Designing a nanobody against a FeoA-like domain

The target is the ferrous iron transporter FeoA-like domain-containing protein from a Veillonellaceae bacterium.

Target sequence: MEYGAIRGDILSDKLLVTALRPGDKAKVFALNVLNKQHLHKLAVFGILPGTEVEVLQVKPVYVLRIGHTDLALDQEIAQSITFIR

Starting nanobody, numbered sequentially along its chain: QVQLVESGGGLVQPGGSLRLSCAASGIVFSVYDVGWYRQAPGKQRELVARSSSGGSTNYADSVKGRFTISRDNDKSTVYLQMNSLKPEDTAVYYCNIRAGKRIGGSRVESWGQGTQVTVSS

This is the structural model for those sequences.
Amino acid sequence: MEYGAIRGDILSDKLLVTALRPGDKAKVFALNVLNKQHLHKLAVFGILPGTEVEVLQVKPVYVLRIGHTDLALDQEIAQSITFIR
Amino acid sequence: QVQLVESGGGLVQPGGSLRLSCAASGIVFSVYDVGWYRQAPGKQRELVARSSSGGSTNYADSVKGRFTISRDNDKSTVYLQMNSLKPEDTAVYYCNIRAGKRIGGSRVESWGQGTQVTVSS
């Protein structure tokens, strides 16, 4: 198993963004983003496997804090990222 | 729901001052570019001032030195201090937000209802 992979039958210690609440901190485990341009932008903003993020908002869009940068993500993009606590 | 509420408009004499406010709700303000546009009768809406999520500001040439944009992310509010007002500043002033640091989806943009500024003797 490589970083960035999600198998549908194994999610025991990995979390979707929907399991996180404002104020939670988590590390990015995998990026299962289908659109390569979105994946590139995530990398430019520092969202990579191993990166610690803080969830600032889950509605109306997800907002993550990465270091000193706050980034808004559409629901579909955010839900394509898995995390570990 | 994103909501933008402008206030502070009114009637003022030439040379006077006004301070416009725009309070936002339903967003994490820090990730947005926020700004003020205006539209005078018979003209297209034009940018007046913009404060980026990264902290830079941009002004229309016609207002530089007279208008100052500022933002308070803690209060989710953007301000426009308008000094040395002239009759040509008469317009409806609109608050605008756009996603500055956003990935995915269609363009995110919202407008306020507008507040009238009238500069007349």
């Amino acid at each position: 198993m490589e970083y960035g992979a999600i198998r549908g039958d194994i999610l025991s210690d990995k979390l979707l963004v929907t399991a996180l609440r404002p104020g939670d901190k988590a590390k990015v485990f995998a990026l299962n983003v289908l659109n390569k341009q979105h994946l590139h932008k995530l990398a430019v903003f520092g969202i990579l496997p191993g990166t610690e993020v803080e969830v600032l908002q889950v509605k109306p869009v997800y907002v993550l804090r990465i270091g000193h940068t706050d980034l808004a993500l559409d629901q579909e993009i955010a839900q394509s990222i898995t995390f570990i606590r | 729901q994103v909501q933008l509420v402008e206030s502070g408009g009114g009637l003022v004499q030439p040379g006077g001052s006004l301070r416009l406010s725009c309070a936002a709700s339903g967003i994490v303000f820090s990730v947005y570019d926020v700004g003020w546009y205006r539209q005078a009768p018979g003209k297209q809406r034009e940018l007046v001032a913009r404060s980026s999520s990264g902290g830079s500001t941009n002004y229309a040439d016609s207002v530089k030195g007279r208008f100052t944009i500022s933002r308070d992310n803690d209060k989710s509010t953007v301000y426009l201090q308008m000094n040395s007002l002239k009759p040509e500043d008469t317009a409806v002033y609109y608050c605008n937000i756009r996603a500055g640091k956003r990935i995915g989806g269609s363009r995110v943009e919202s407008w306020g209802q507008g507040t009238q500024v009238t500069v007349s003797s």

All structures and binding changes described here are computational predictions rather than experimental observations.

Problem. What happens when the nanobody's CDR3 takes the replacement arginine 102 to tyrosine?

Solution. The variant is predicted to bind far more tightly and becomes the parent sequence, the best so far, on which further replacements are made. The starting design has no reliable placement, whereas Tyr102 rests against the target's Ala72 and Asp74. A flat ring may suit this strand and the adjoining loop better than a flexible, charged chain.

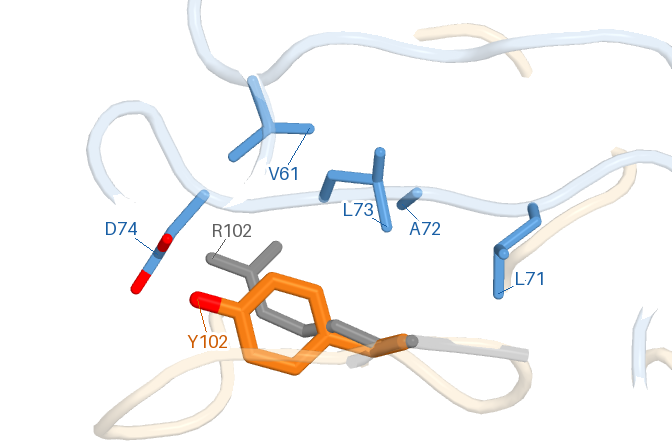
Arginine 102 to tyrosine, with the old side chain gray, the new one orange and the target's residues, including Ala72 and Asp74, blue. Each close-up shows one of several predicted models, with close polar atoms joined by dashes; the description keeps to bonds found in a majority of the models.

Problem. How does the nanobody fare with valine 28 to tyrosine and serine 30 to arginine, both in CDR1?

Solution. Predicted binding is about the same, so the parent sequence stays. Tyr28 gives up the target's Val63 but hydrogen-bonds to its Arg65, while Arg30 loses serine's hydrogen bond to the target's Asp70. The binder's Ile103 also reaches the target's Phe45, and gains and losses may cancel.

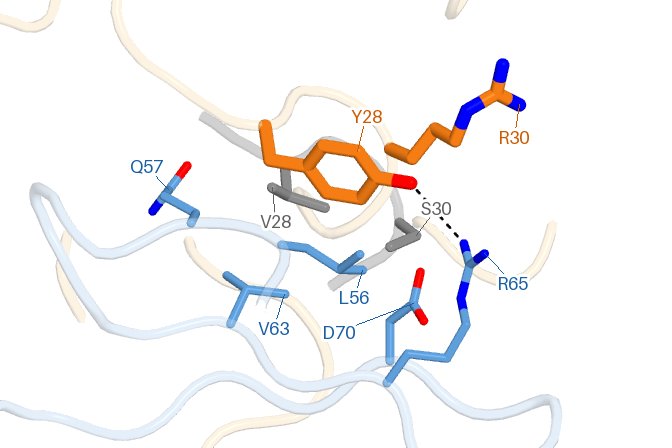
Valine 28 to tyrosine and serine 30 to arginine, with the target's Val63, Arg65 and Asp70.

Problem. What follows from isoleucine 103 to tyrosine in CDR3?

Solution. This replacement is expected to reduce affinity greatly and is dropped. Ile103 nestles among the target's helical His38, Lys41, Leu42 and Ile77 and its strand residues Leu71 and Leu73, with backbone hydrogen bonds to Ala72 and Asp74. The tyrosine variant cannot be placed reliably, suggesting that this largely hydrophobic pocket is particular about shape.

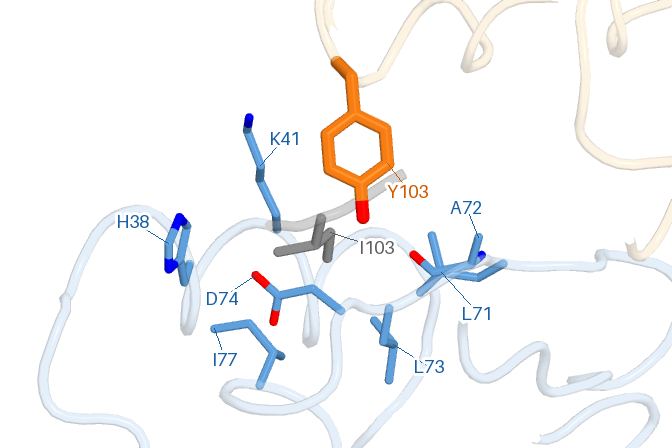
Isoleucine 103 to tyrosine, overlaid on the parent's pose, with the target's His38, Lys41, Leu73 and Ile77.

Problem. What is the effect of lysine 101 to threonine, also in CDR3?

Solution. The variant is predicted to bind better and becomes the parent sequence. Thr101 keeps lysine's backbone hydrogen bond to the target's Ala72 and adds contact with its Phe45 and Leu71, while the binder's Tyr102 gains the target's Leu73. Short, branched threonine favors an extended backbone and probably suits this nonpolar patch better than lysine.

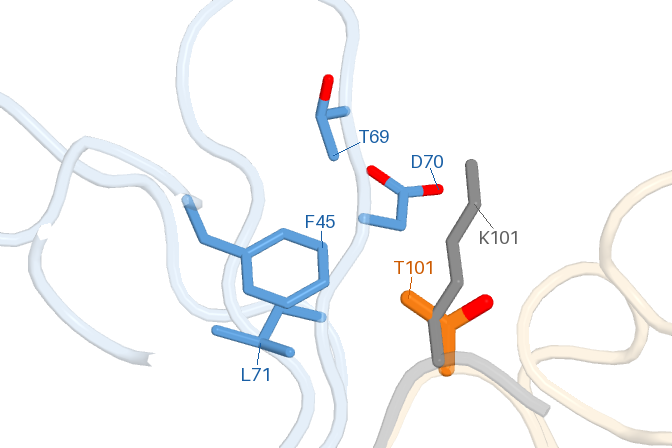
Lysine 101 to threonine, with the target's Phe45 and Leu71.

Problem. How does CDR3 respond to isoleucine 103 to leucine with glycine 104 to asparagine?

Solution. Binding is predicted to be much weaker, and neither replacement is kept. In the parent, Ile103 fills its pocket and Gly104 grazes the target's His38, Asp74 and Ile77; the variant finds no dependable position. Shifted branching at 103 or added bulk at 104 could be responsible.

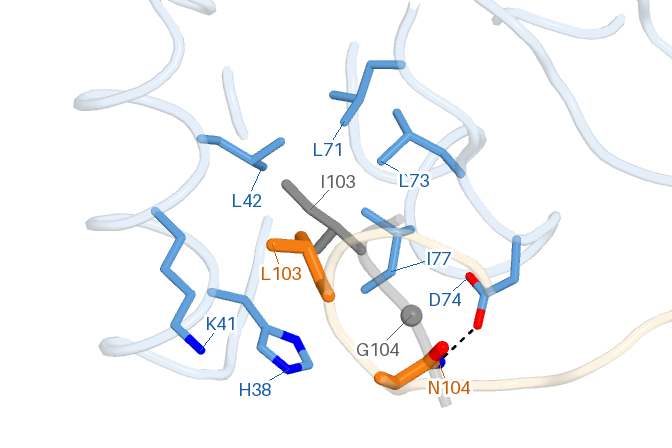
Isoleucine 103 to leucine and glycine 104 to asparagine, with the target's His38, Asp74 and Ile77.

Problem. What does valine 28 to threonine do in CDR1?

Solution. The variant is inferior by the score and is set aside. Thr28 adds a hydrogen bond to the target's Gln57 but loses valine's contact with Leu56. Elsewhere, the binder's Val31 gains the target's Leu71, but Tyr32 loses its bond to Gln57 and Tyr102 its contact with Leu73. In this parent, the losses apparently outweigh the gains.

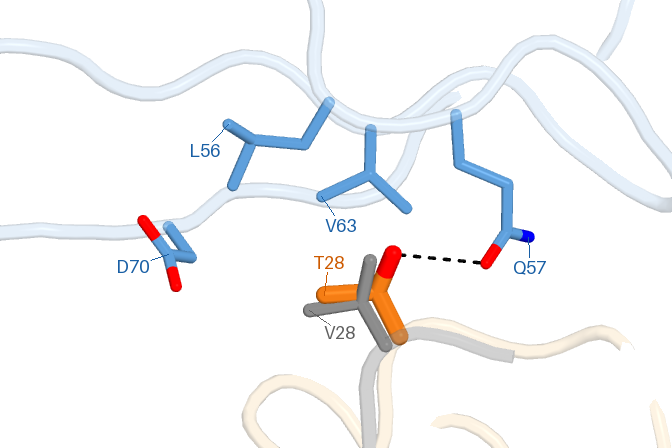
Valine 28 to threonine, with the target's Leu56, Gln57 and Val63.

Problem. What results from tyrosine 32 to arginine in CDR1?

Solution. The nanobody is predicted to bind far worse, so tyrosine stays. Tyr32 hydrogen-bonds to the target's Gln57, while the arginine variant has no trustworthy docked arrangement. Arginine can also donate hydrogen bonds, so the ring's shape or neutrality may matter.

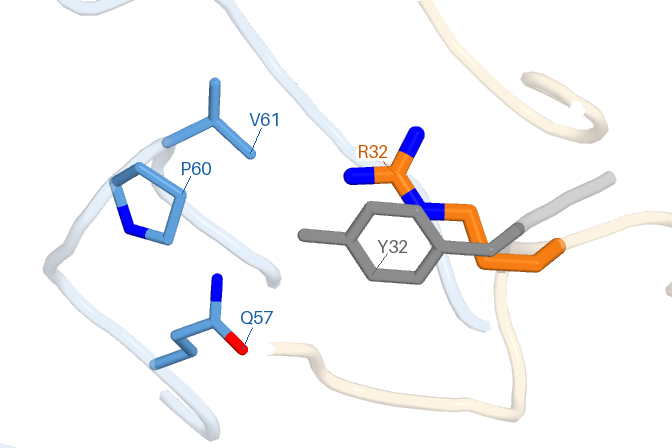
Tyrosine 32 to arginine, with the target's Gln57, Pro60 and Val61.

Problem. What comes of tyrosine 102 to asparagine together with isoleucine 103 to threonine in CDR3?

Solution. A large reduction in affinity is expected, and the pair is discarded. The parent's Tyr102 covers the target's Ala72, Leu73 and Asp74 while Ile103 occupies the pocket, but the variant cannot be positioned with confidence. Both new residues are smaller and more polar, so lost hydrophobic burial is a plausible cause.

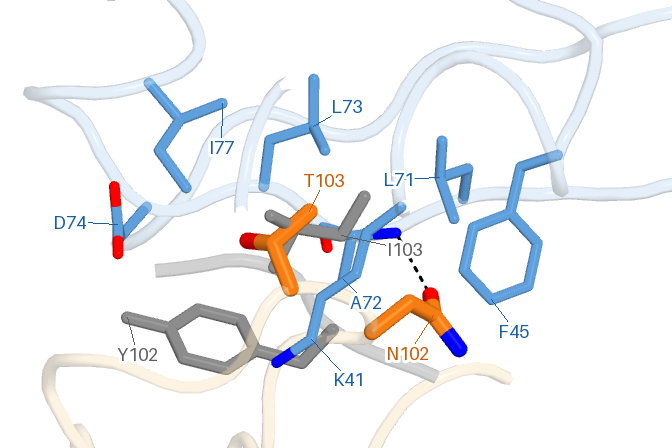
Tyrosine 102 to asparagine and isoleucine 103 to threonine, with the target's Leu71, Ala72, Leu73 and Asp74.

Problem. How do glycine 26 to leucine in CDR1 and alanine 99 to proline in CDR3 affect the design?

Solution. Together they are expected to enhance affinity, and both enter the parent sequence. Leu26 loses glycine's faint contact with the target's Gln57, Lys59 and Pro60. Pro99 brushes its Val61 and Ala72, where alanine made no lasting contact, and the binder's Ile27 now meets Gln57. These modest changes explain little; stiffer loops may help, but neither replacement is tested alone.

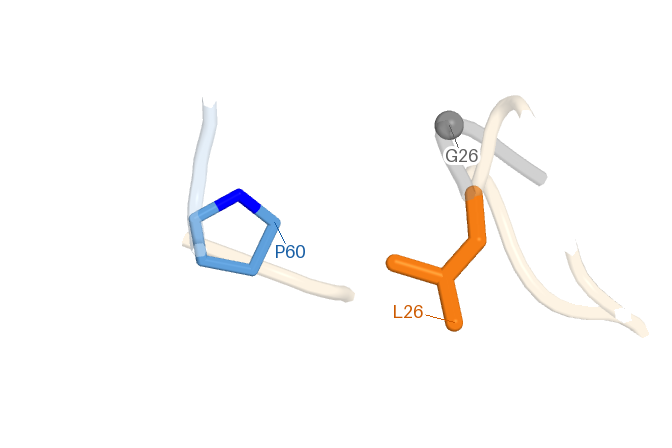
Glycine 26 to leucine, with the target's Pro60.

Problem. What happens in CDR3 with tyrosine 102 to phenylalanine and glycine 104 to histidine?

Solution. The variant is far inferior by the score and is not retained. The parent's contacts around the target's Asp74 give way to an uncertain placement. Phenylalanine removes only a hydroxyl, whereas histidine adds a ring where glycine lies close to the target. Crowding is therefore plausible, though the effects are not separated.

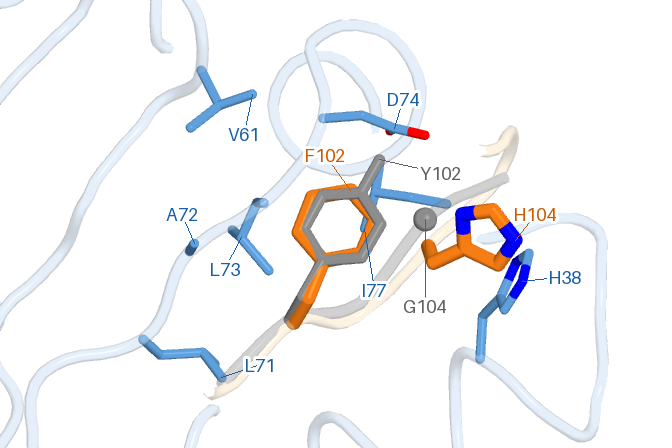
Tyrosine 102 to phenylalanine and glycine 104 to histidine, with the target's His38, Ala72 and Asp74.

Problem. What is the outcome of valine 31 to aspartate in CDR1?

Solution. The nanobody is predicted to bind much more weakly, and valine remains. Val31 lies against the target's Val63, Asp70 and Ala72; Asp31 retains only Asp70, bringing like charges together. Repulsion and lost nonpolar contact probably outweigh the contacts that the binder's Pro99 and Val108 gain with the target's Ala72 and Val61.

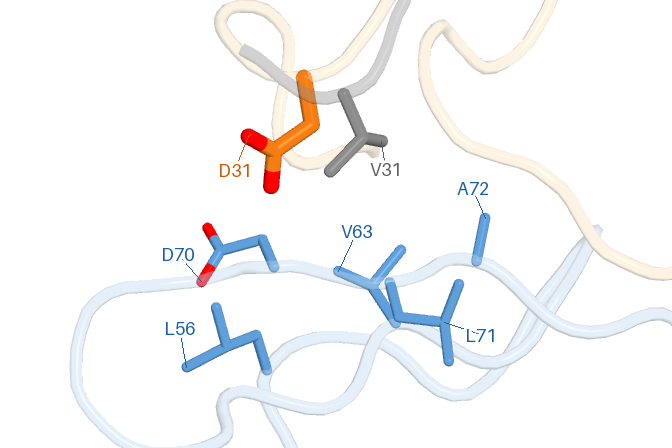
Valine 31 to aspartate, with the target's Val63, Asp70 and Ala72.

Problem. How does isoleucine 103 to leucine fare alongside glycine 105 to glutamine in CDR3?

Solution. This pair is predicted to bind worse and is dropped. Leu103 keeps its backbone bonds but misses the target's Phe45 and Leu71, and the binder's Thr101 also loses Leu71. Gln105 preserves glycine's backbone bond to the target's Asp74 and reaches His38. Leucine can apparently enter the pocket, perhaps less snugly, which casts more suspicion on Asn104 in the earlier leucine trial.

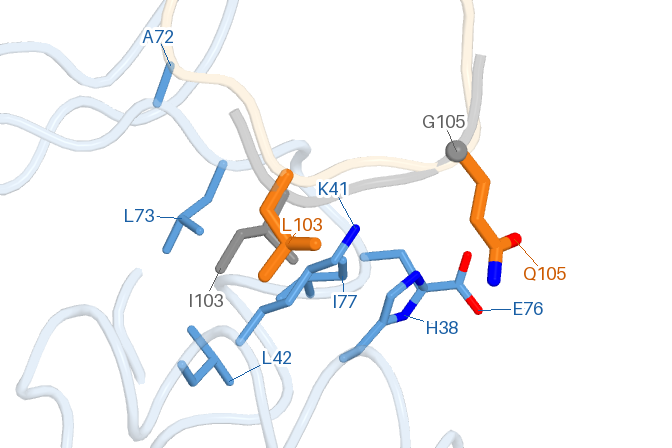
Isoleucine 103 to leucine and glycine 105 to glutamine, with the target's His38, Leu42 and Leu73.

Problem. What do valine 28 to glutamate and valine 31 to threonine do to CDR1?

Solution. They are expected to reduce affinity sharply, so the parent sequence stands. Glu28 holds the target's Gln57 but loses Leu56 and Val63, and Thr31 loses Ala72. Contact with Gln57 also shifts from the binder's Ile27 to Tyr32. Charge and added polarity probably suit these nonpolar strand residues poorly, though either replacement could dominate.

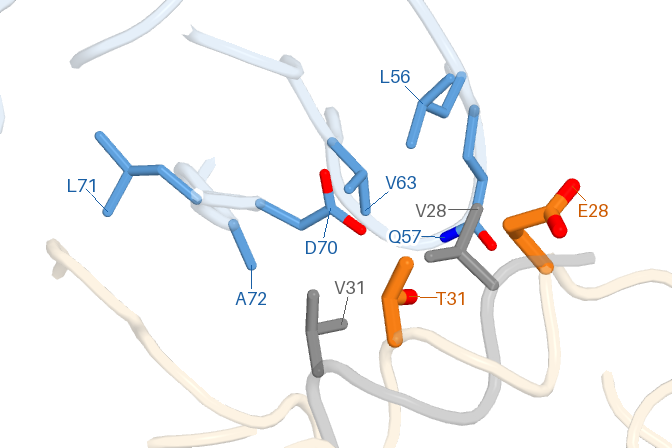
Valine 28 to glutamate and valine 31 to threonine, with the target's Leu56, Val63 and Ala72.

Problem. What follows from isoleucine 27 to asparagine with valine 28 to methionine in CDR1?

Solution. Much weaker binding is predicted, and both are rejected. Asn27 loses isoleucine's contact with the target's Gln57. Met28 still touches the target's Leu56, Gln57 and Val63, but the backbone bond to Gln57 disappears, suggesting that side-chain contact alone does not secure this loop.

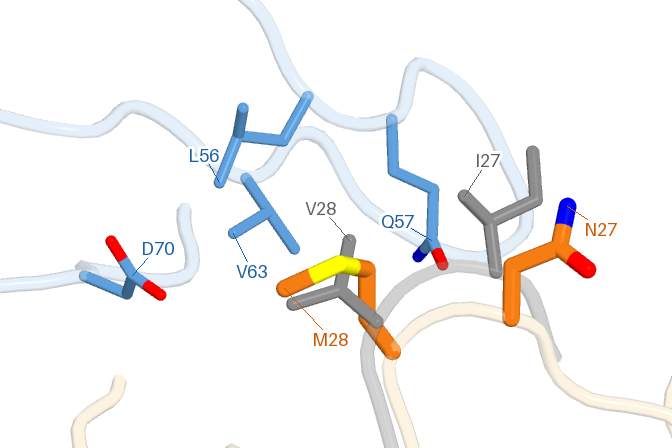
Isoleucine 27 to asparagine and valine 28 to methionine, with the target's Leu56, Gln57 and Val63.

Problem. What does valine 28 to threonine do now that the parent sequence carries Leu26 and Pro99?

Solution. Predicted binding is essentially unchanged, and the parent is kept. Thr28 retains the target's Val63 and the backbone bond to Gln57 but loses Leu56, while the binder's Val31 gains the target's Leu71. Tyr32 and Tyr102 keep their contacts this time, which may explain why the earlier penalty is absent.

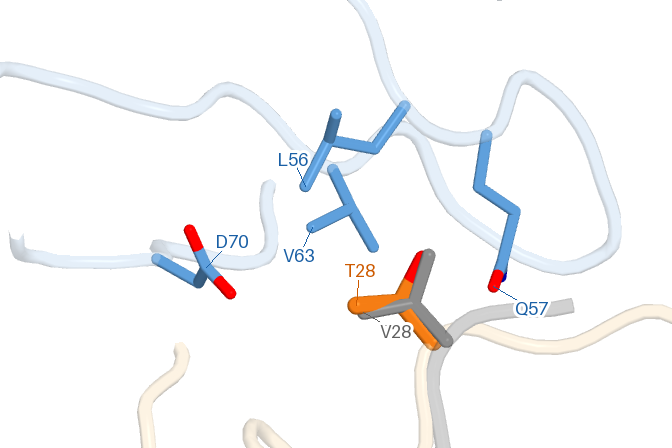
Valine 28 to threonine, with the target's Leu56, Gln57, Val63 and Asp70.

Problem. What happens when valine 28 to threonine is joined by phenylalanine 29 to leucine in CDR1?

Solution. The variant is superior by the score, and both replacements are carried forward. Thr28 touches the target's Leu56 and Val63 and keeps the backbone bond to Gln57, while the binder's Val31 again gains the target's Leu71. Neither residue at 29 makes lasting contact with the target. Since threonine alone is neutral in this parent, Leu29 may help indirectly by adjusting the loop.

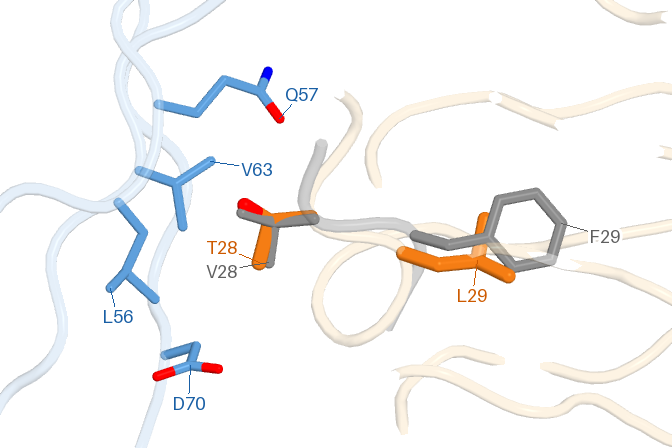
Valine 28 to threonine and phenylalanine 29 to leucine, with the target's Leu56, Gln57 and Val63.

This variant is the best overall. It carries Leu26, Thr28, Leu29, Pro99, Thr101 and Tyr102, has a confidently modelled interface and is predicted to bind far more tightly than the starting design.

Final sequence: QVQLVESGGGLVQPGGSLRLSCAASLITLSVYDVGWYRQAPGKQRELVARSSSGGSTNYADSVKGRFTISRDNDKSTVYLQMNSLKPEDTAVYYCNIRPGTYIGGSRVESWGQGTQVTVSS

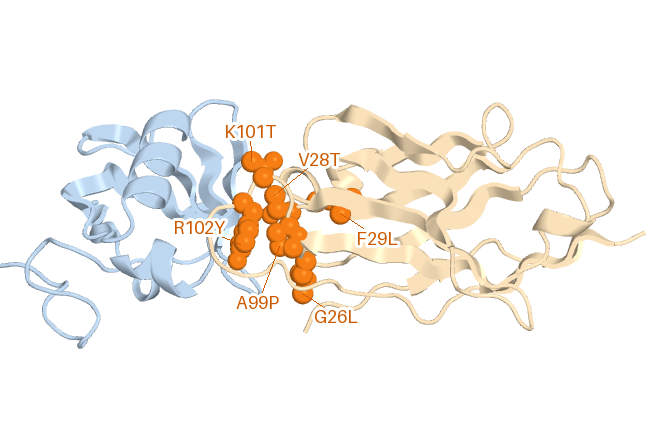
The final complex, with the target pale blue, the binder pale orange and side chains that differ from the start as orange spheres.

The predictions favor a CDR3 whose backbone hydrogen-bonds to the target's Ala72 and Asp74. On the binder, they favor threonine at 101 against the target's Phe45 and Leu71, tyrosine at 102 over Ala72 to Asp74, isoleucine at 103 in the hydrophobic pocket, and glycine at 104 and 105.

In CDR1, they favor a small, branched residue at 28 with its backbone bonded to the target's Gln57, serine at 30 bonded to Asp70, valine at 31 against Val63 and Ala72, and tyrosine at 32 bonded to Gln57. Leucines at 26 and 29 and proline at 99 are favored only as parts of the pairs tested. The predictions argue against tyrosine at 103, arginine at 32 and negative charge beside the target's Asp70 and, less certainly because the replacements are paired, against bulk at 104, polarity at 27 and charge at 28.